# Fitting a nanobody to an ArsR family regulator

A phenylalanine projects from a helix of our target, an ArsR family transcriptional regulator, in a site that mixes nonpolar side chains with charged ones.

The target: MDDDQLDAIFQALSNPTRRALIEELATGPANVTELAEPHDMSLAAVSKHLQVLADAGLIEVEQDGRVRQCHLEAAPLSVAFSWLTQYRVFWEDRLDALADHLEHETND

The starting nanobody: EVQLVESGGGLVQPGRSLTLSCAASGFGSSIFGTGWYRQAPGKQRELVAAIVLDYTNYADSVKGRFTISRDNAKNSIYLQMNSLRPEDTALYYCAAFTLKELKFYWGQGTQVTVSS

This is the structural model for those sequences.
């Protein structure tokens, strides 16, 4: 995995809505309407989040007739997880700081 | 309280097998990824095996000998260790990662000693 892809994965995971979307897709494929339903967001806003996930390689969007199905791409996540666990101390420090920053940003 | 409790370590002869178990409890959200780490005396900790969703990864040194698995109904993670070598001697840690909290959790470790 190159540095640009790893950066894109971290950017995609920095947002709690995108993390929730990943967890929903971990239970199975879903379309945009199904993914938007639990969130108080427009379909356009959820679609922007899904595009960030797709650009990071974390989901694949497949056209099935008139319906667009989103599938989680677990392989990049598994590689990123394995890479980060090699640097456990660094990873924990970075994630804690990022989570704290995101909480303060959303409250601002 | 979040807990990861490893078991199954011990003293074994080279070439033999062990199965490590890790029981997870107290998590308020889904466990996204899990794995086994090990640390031998005087060495850095290293990843042995990991599962993220349906994908598994192994350290090169254990490929073909070790198999990681999980049982979601029991909230348990296993490491089957075959063809054990003295170089596998280490303290083995179970790890879990929750995506919602962006946080790693660690067990206390279980000792595996491979010696005559």

That ring is target Phe81; numbering runs sequentially along each chain, without antibody conventions. All structures and binding changes here are computed, not measured. Each mutant is built on and compared with the incumbent, our best design so far.

## Mutant 1

Does F32W+T98K+F104Y enhance predicted binding?

Result: No, it reduces it. Binder Phe32 in CDR1 originally rests against target Ile22 and Leu77. In CDR3, Phe104 meets target Phe81, Thr85 and Trp91, while Thr98 has no stable partner. The mutant cannot be placed reliably, so contacts cannot explain the loss.

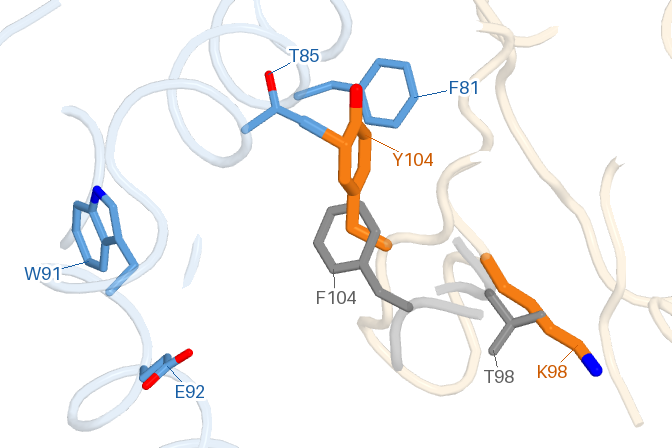
F104Y and T98K near target Phe81, Thr85 and Trp91, with old side chains gray, new ones orange and target residues blue. Each close-up shows one of several predicted models, with close polar atoms joined by dashes; the discussion ignores those that don't recur across predictions.

## Mutant 2

If we make A50V+K100Y, do we lose affinity?

Result: No, predicted affinity is about the same, and the incumbent stays. In CDR2, valine touches target Phe81 as alanine did. In CDR3, Tyr100 replaces a loosely engaged lysine, reaching target Pro16 and Ala20 and making backbone hydrogen bonds to Arg19 and Glu23. The added contacts bring no evident benefit.

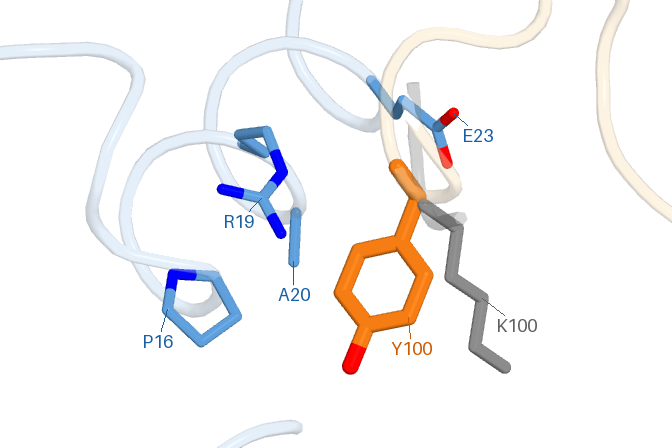
K100Y beside target Pro16, Arg19, Ala20 and Glu23.

## Mutant 3

In what direction, if any, would S30R+K100M+F104L move binding?

Result: Upward, by prediction, and all three carry forward. CDR1's Arg30 lies against target Glu23 and Ala26, and CDR3's Met100 against Arg19, Ala20 and Glu23, where their predecessors only grazed the surface. Binder Leu104 keeps target Thr85 but gives up Phe81 and Trp91. No single mutation can claim the gain.

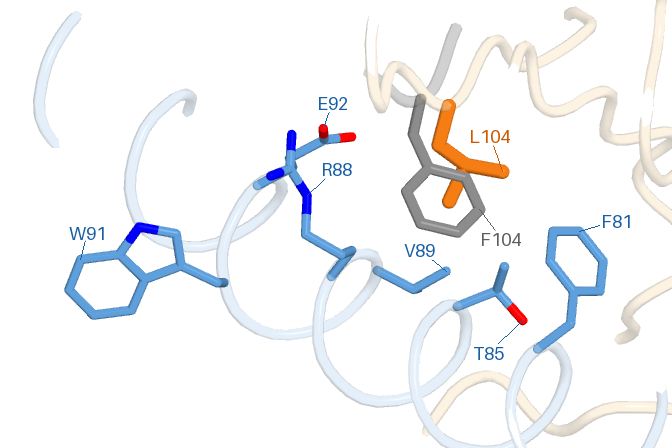
F104L near target Phe81, Thr85, Arg88 and Trp91.

## Mutant 4

Does G33A enhance binding?

Result: No, computed binding is essentially unaltered, so glycine stays. The added methyl group brings this CDR1 position into fuller contact with target Phe81, apparently to little effect.

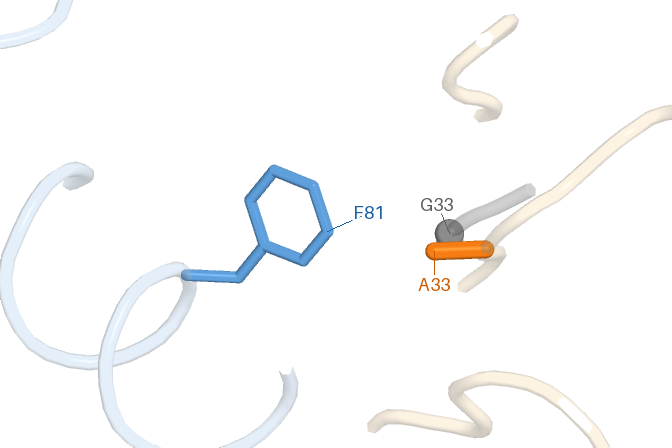
G33A beside target Phe81.

## Mutant 5

If we make F97W, do we lose affinity?

Result: No, we gain predicted affinity and a new incumbent. CDR3's Phe97 meets only target Phe81, whereas tryptophan also reaches Leu13, Leu77 and Leu84. This mutation comes alone, so it earns the credit; its larger ring system probably fills a nonpolar hollow more completely.

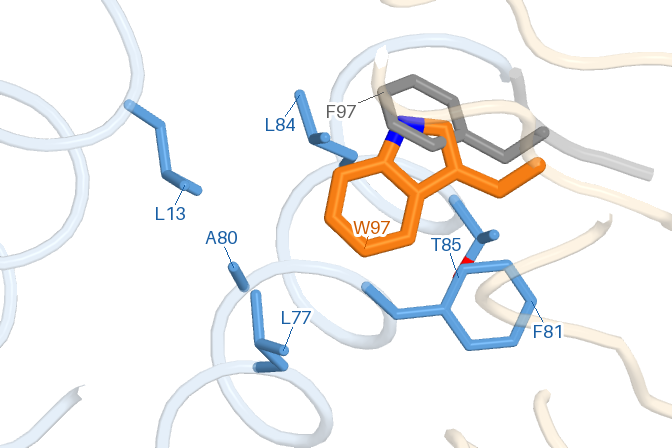
F97W among target Leu13, Leu77, Phe81 and Leu84.

## Mutant 6

Which way, if any, would R30H+V52K+W97F move binding?

Result: Sharply downward in the prediction, with no trustworthy pose. In the incumbent, binder Arg30 forms a salt bridge with target Glu23, and CDR2's Val52 nestles against target Leu77, Ser78 and Phe81. Reverting Trp97 undoes the previous gain, and losing the bridge or burying a lysine may add to the cost.

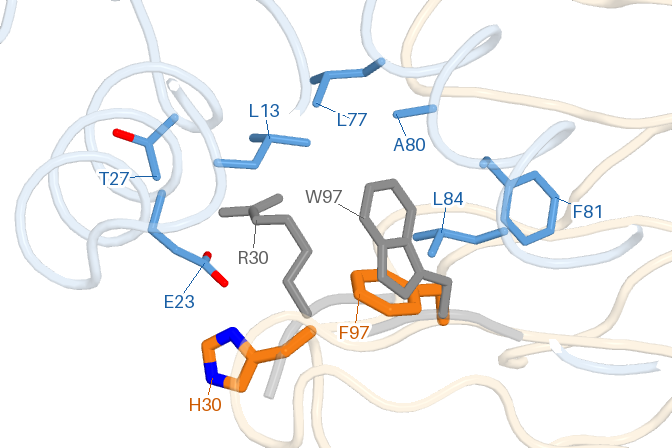
W97F and R30H, overlaid on the incumbent's pose, near target Glu23, Leu77 and Phe81.

## Mutant 7

Does T34V+V52N enhance binding?

Result: No, it greatly reduces modelled binding. CDR1 position 34 loses its faint touch on target Phe81. Binder Asn52 hydrogen-bonds to target Ser78 but abandons Leu77 and Phe81, and the pose shifts. One polar bond seems a poor exchange for valine's nonpolar fit, though T34V may contribute.

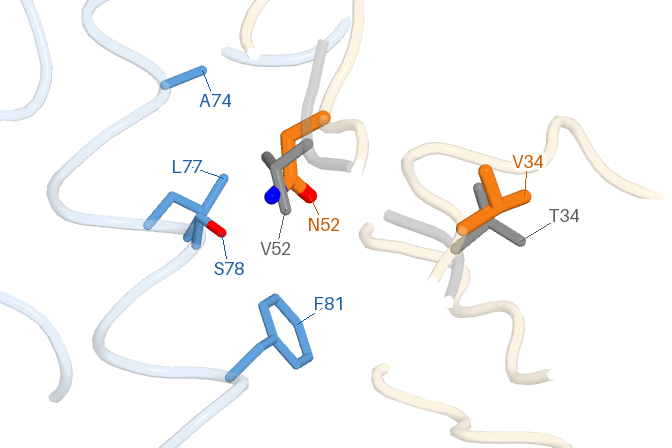
V52N and T34V near target Leu77, Ser78 and Phe81.

## Mutant 8

If we make Y55N+L102F, do we lose affinity?

Result: No, predicted affinity rises, and both mutations stay. In CDR2, Asn55 trades tyrosine's packing against target Ala75 and Ser78 for a hydrogen bond to Ser78. In CDR3, Leu102 leaned on target Arg19, while Phe102 reaches target Phe10, Leu13 and Leu84. An amide suits a hydroxyl and a ring suits greasy neighbours, so either could help.

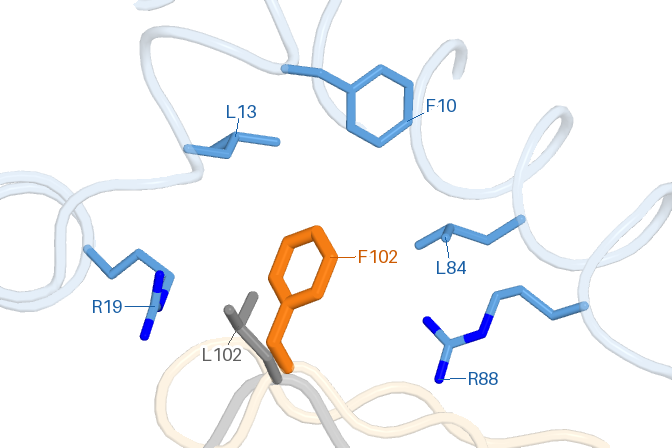
L102F among target Phe10, Leu13, Arg19 and Leu84.

## Mutant 9

In what direction, if any, would L99I+M100K move binding?

Result: Upward, as computed, making this the incumbent. CDR3's Ile99 keeps leucine's backbone hydrogen bond to target Arg19 and its packing against Arg19 and Ile22, and adds Leu77. Binder Lys100 surrenders methionine's packing, and Arg30 swaps its salt bridge with target Glu23 for a backbone hydrogen bond. Isoleucine's branching may fit better, but its effect is not isolated.

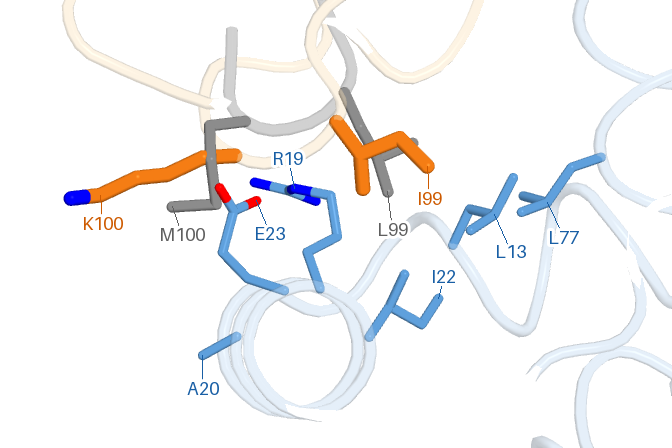
L99I and M100K near target Arg19, Ile22, Glu23 and Leu77.

## Mutant 10

Does A50W+V52Y enhance binding?

Result: No, predicted binding falls steeply. Both small CDR2 residues touch target Phe81, and neither replacement does. Binder Trp50 merely brushes target Ser78 and Ser82, while Tyr52 retains only target Leu77. The pose shifts, suggesting too little room for both rings.

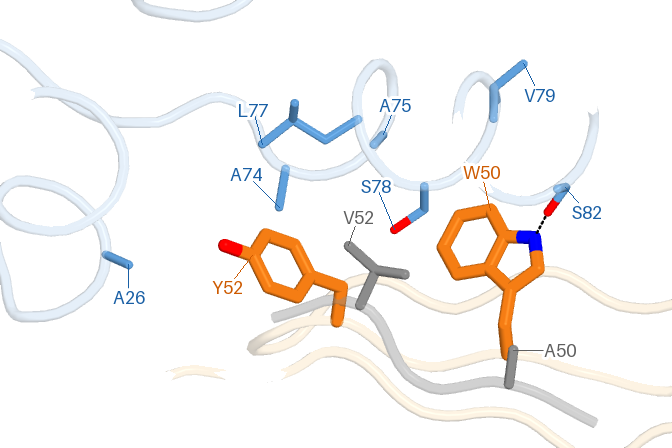
V52Y and A50W near target Leu77, Ser78 and Ser82.

## Mutant 11

If we make I99Y+F102Y, do we lose affinity?

Result: Yes, expected affinity falls a long way. The incumbent's Ile99 and Phe102 cover largely nonpolar target residues, including Ile22 and Phe10 respectively. Extra bulk and hydroxyl groups may be unwelcome there, but without a dependable pose we cannot tell.

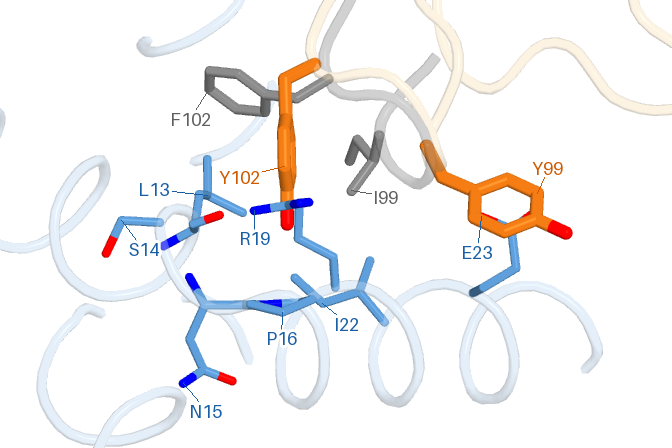
F102Y and I99Y, overlaid on the incumbent's pose, near target Leu13, Arg19 and Ile22.

## Mutant 12

Which way, if any, would F102A+L104Q move binding?

Result: Far downward, by prediction. Binder Ala102 keeps target Arg19 but cannot reach Phe10 or Leu13. Binder Gln104 only skims target Leu84, Thr85 and Arg88, where leucine sat snugly. Both mutations remove nonpolar contact from CDR3, which probably explains the loss.

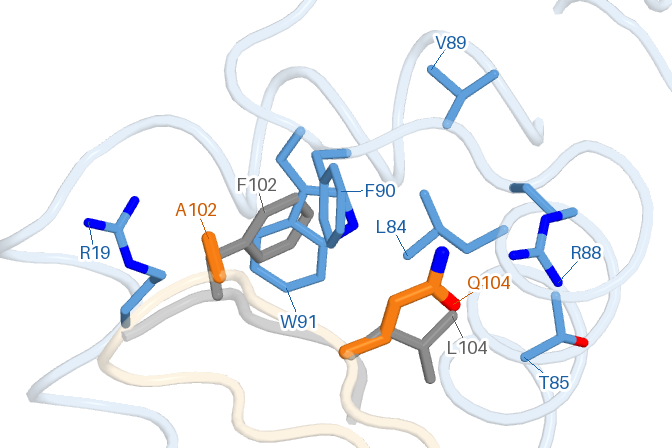
L104Q and F102A near target Arg19, Leu84, Thr85 and Arg88.

## Mutant 13

Does K100T+L104F enhance binding?

Result: No, it markedly reduces computed binding, although binder Thr100 gains hydrogen bonds to target Arg19 and Glu23. Binder Phe104 exchanges target Leu84 and Arg88 for Phe81, while binder Trp97 and Trp106 lose target Ala80 and Thr85, respectively. The ring may crowd its neighbours, consistent with mutant 3, though neither case isolates it.

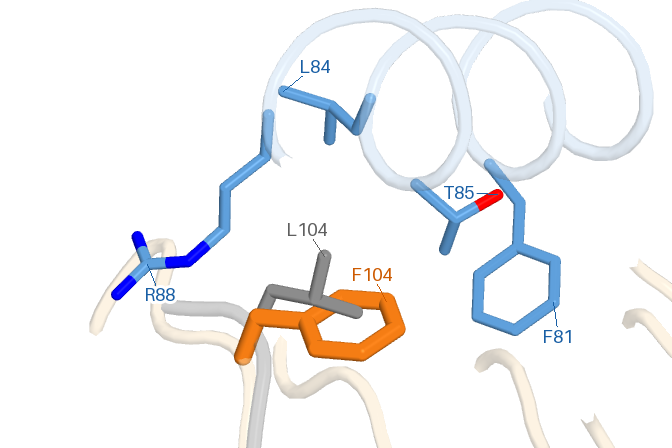
L104F beside target Phe81, Leu84, Thr85 and Arg88.

## Mutant 14

If we make F32Y+A95L, do we lose affinity?

Result: Yes, modelled affinity falls. CDR1's Tyr32 gains hydrogen bonds to target Glu23 but loses Leu77. CDR3's Leu95 presses on target Phe81 and Thr85, where alanine hardly reached Phe81. Meanwhile, target Thr85 loses its hydrogen bond with framework Tyr37 and its contact with framework Trp106. The new contacts may displace better ones.

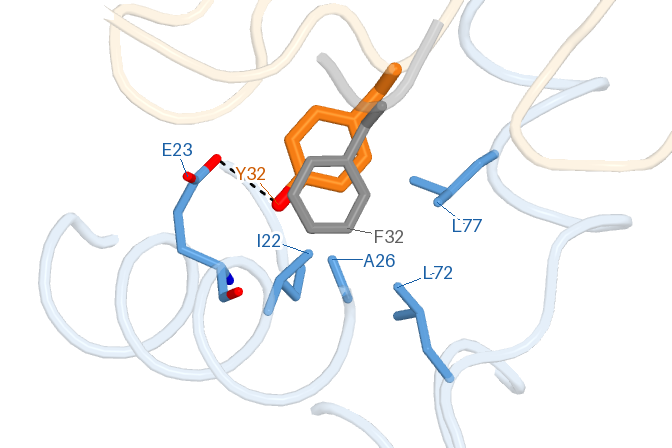
F32Y among target Ile22, Glu23, Ala26 and Leu77.

## Mutant 15

In what direction, if any, would W97V move binding?

Result: Steeply downward in the prediction. Valine keeps target Phe81 and Leu84 but loses Leu13, Leu77 and Ala80, and binder Phe32 lets go of target Ile22, Glu23 and Ala26. Being nonpolar is apparently not enough at this CDR3 position: size matters too.

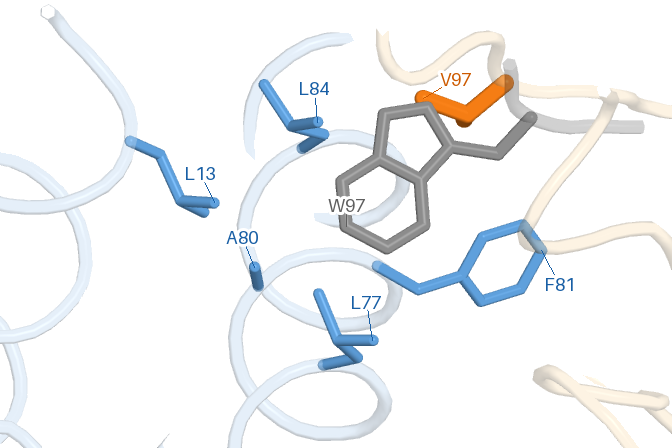
W97V among target Leu13, Leu77, Ala80, Phe81 and Leu84.

## Mutant 16

Does R30A+T34I+I99A enhance binding?

Result: No, predicted binding is much weaker. The alanines remove binder side chains that lay against target Ala26, Arg19, Ile22 and Leu77, while isoleucine enlarges a CDR1 residue that scarcely met target Phe81. Lost packing is a plausible cause, but no reliable pose emerges to confirm it.

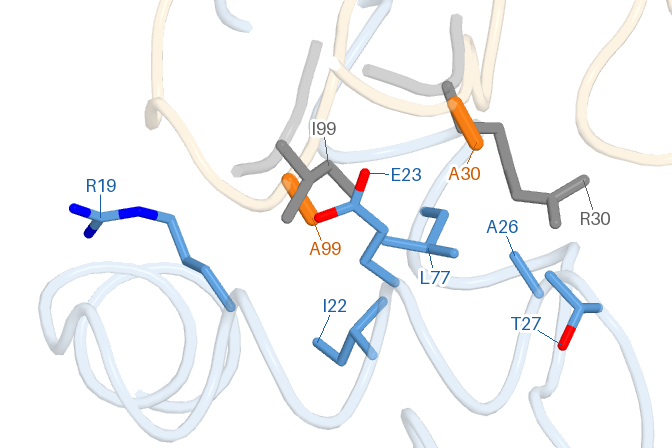
I99A and R30A near target Arg19, Ile22, Glu23 and Ala26.

## What does this target want?

The best design is mutant 9, predicted to bind far better than the start, with a confidently modelled interface. It carries S30R+Y55N+F97W+L99I+L102F+F104L, position 100 having returned to lysine.

Its sequence: EVQLVESGGGLVQPGRSLTLSCAASGFGSRIFGTGWYRQAPGKQRELVAAIVLDNTNYADSVKGRFTISRDNAKNSIYLQMNSLRPEDTALYYCAAWTIKEFKLYWGQGTQVTVSS

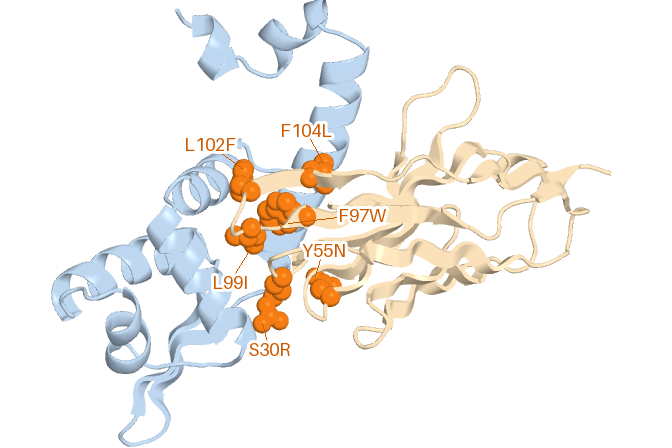
The final complex, target pale blue and binder pale orange, with side chains that differ from the start as orange spheres.

The predictions favor nonpolar coverage of target Leu13, Leu77, Phe81 and Leu84. The clearest evidence is for a large aromatic, tryptophan, at binder position 97. Combined mutations also support branched Ile99, aromatic Phe102 and aliphatic Leu104 in CDR3.

Elsewhere in the binder, they favor small nonpolar residues at 50 and 52, and Phe32 against target Ile22 and Leu77. Binder Arg30, Asn55 and Tyr37 supply hydrogen bonds to target Glu23, Ser78 and Thr85, respectively.

They disfavor shrinking binder Trp97 and, less certainly, charge, polarity or bulk at 52, tyrosine or alanine at 99 and 102, and rings or glutamine at 104. Where a mutant gains hydrogen bonds but gives up central nonpolar packing, predicted binding falls.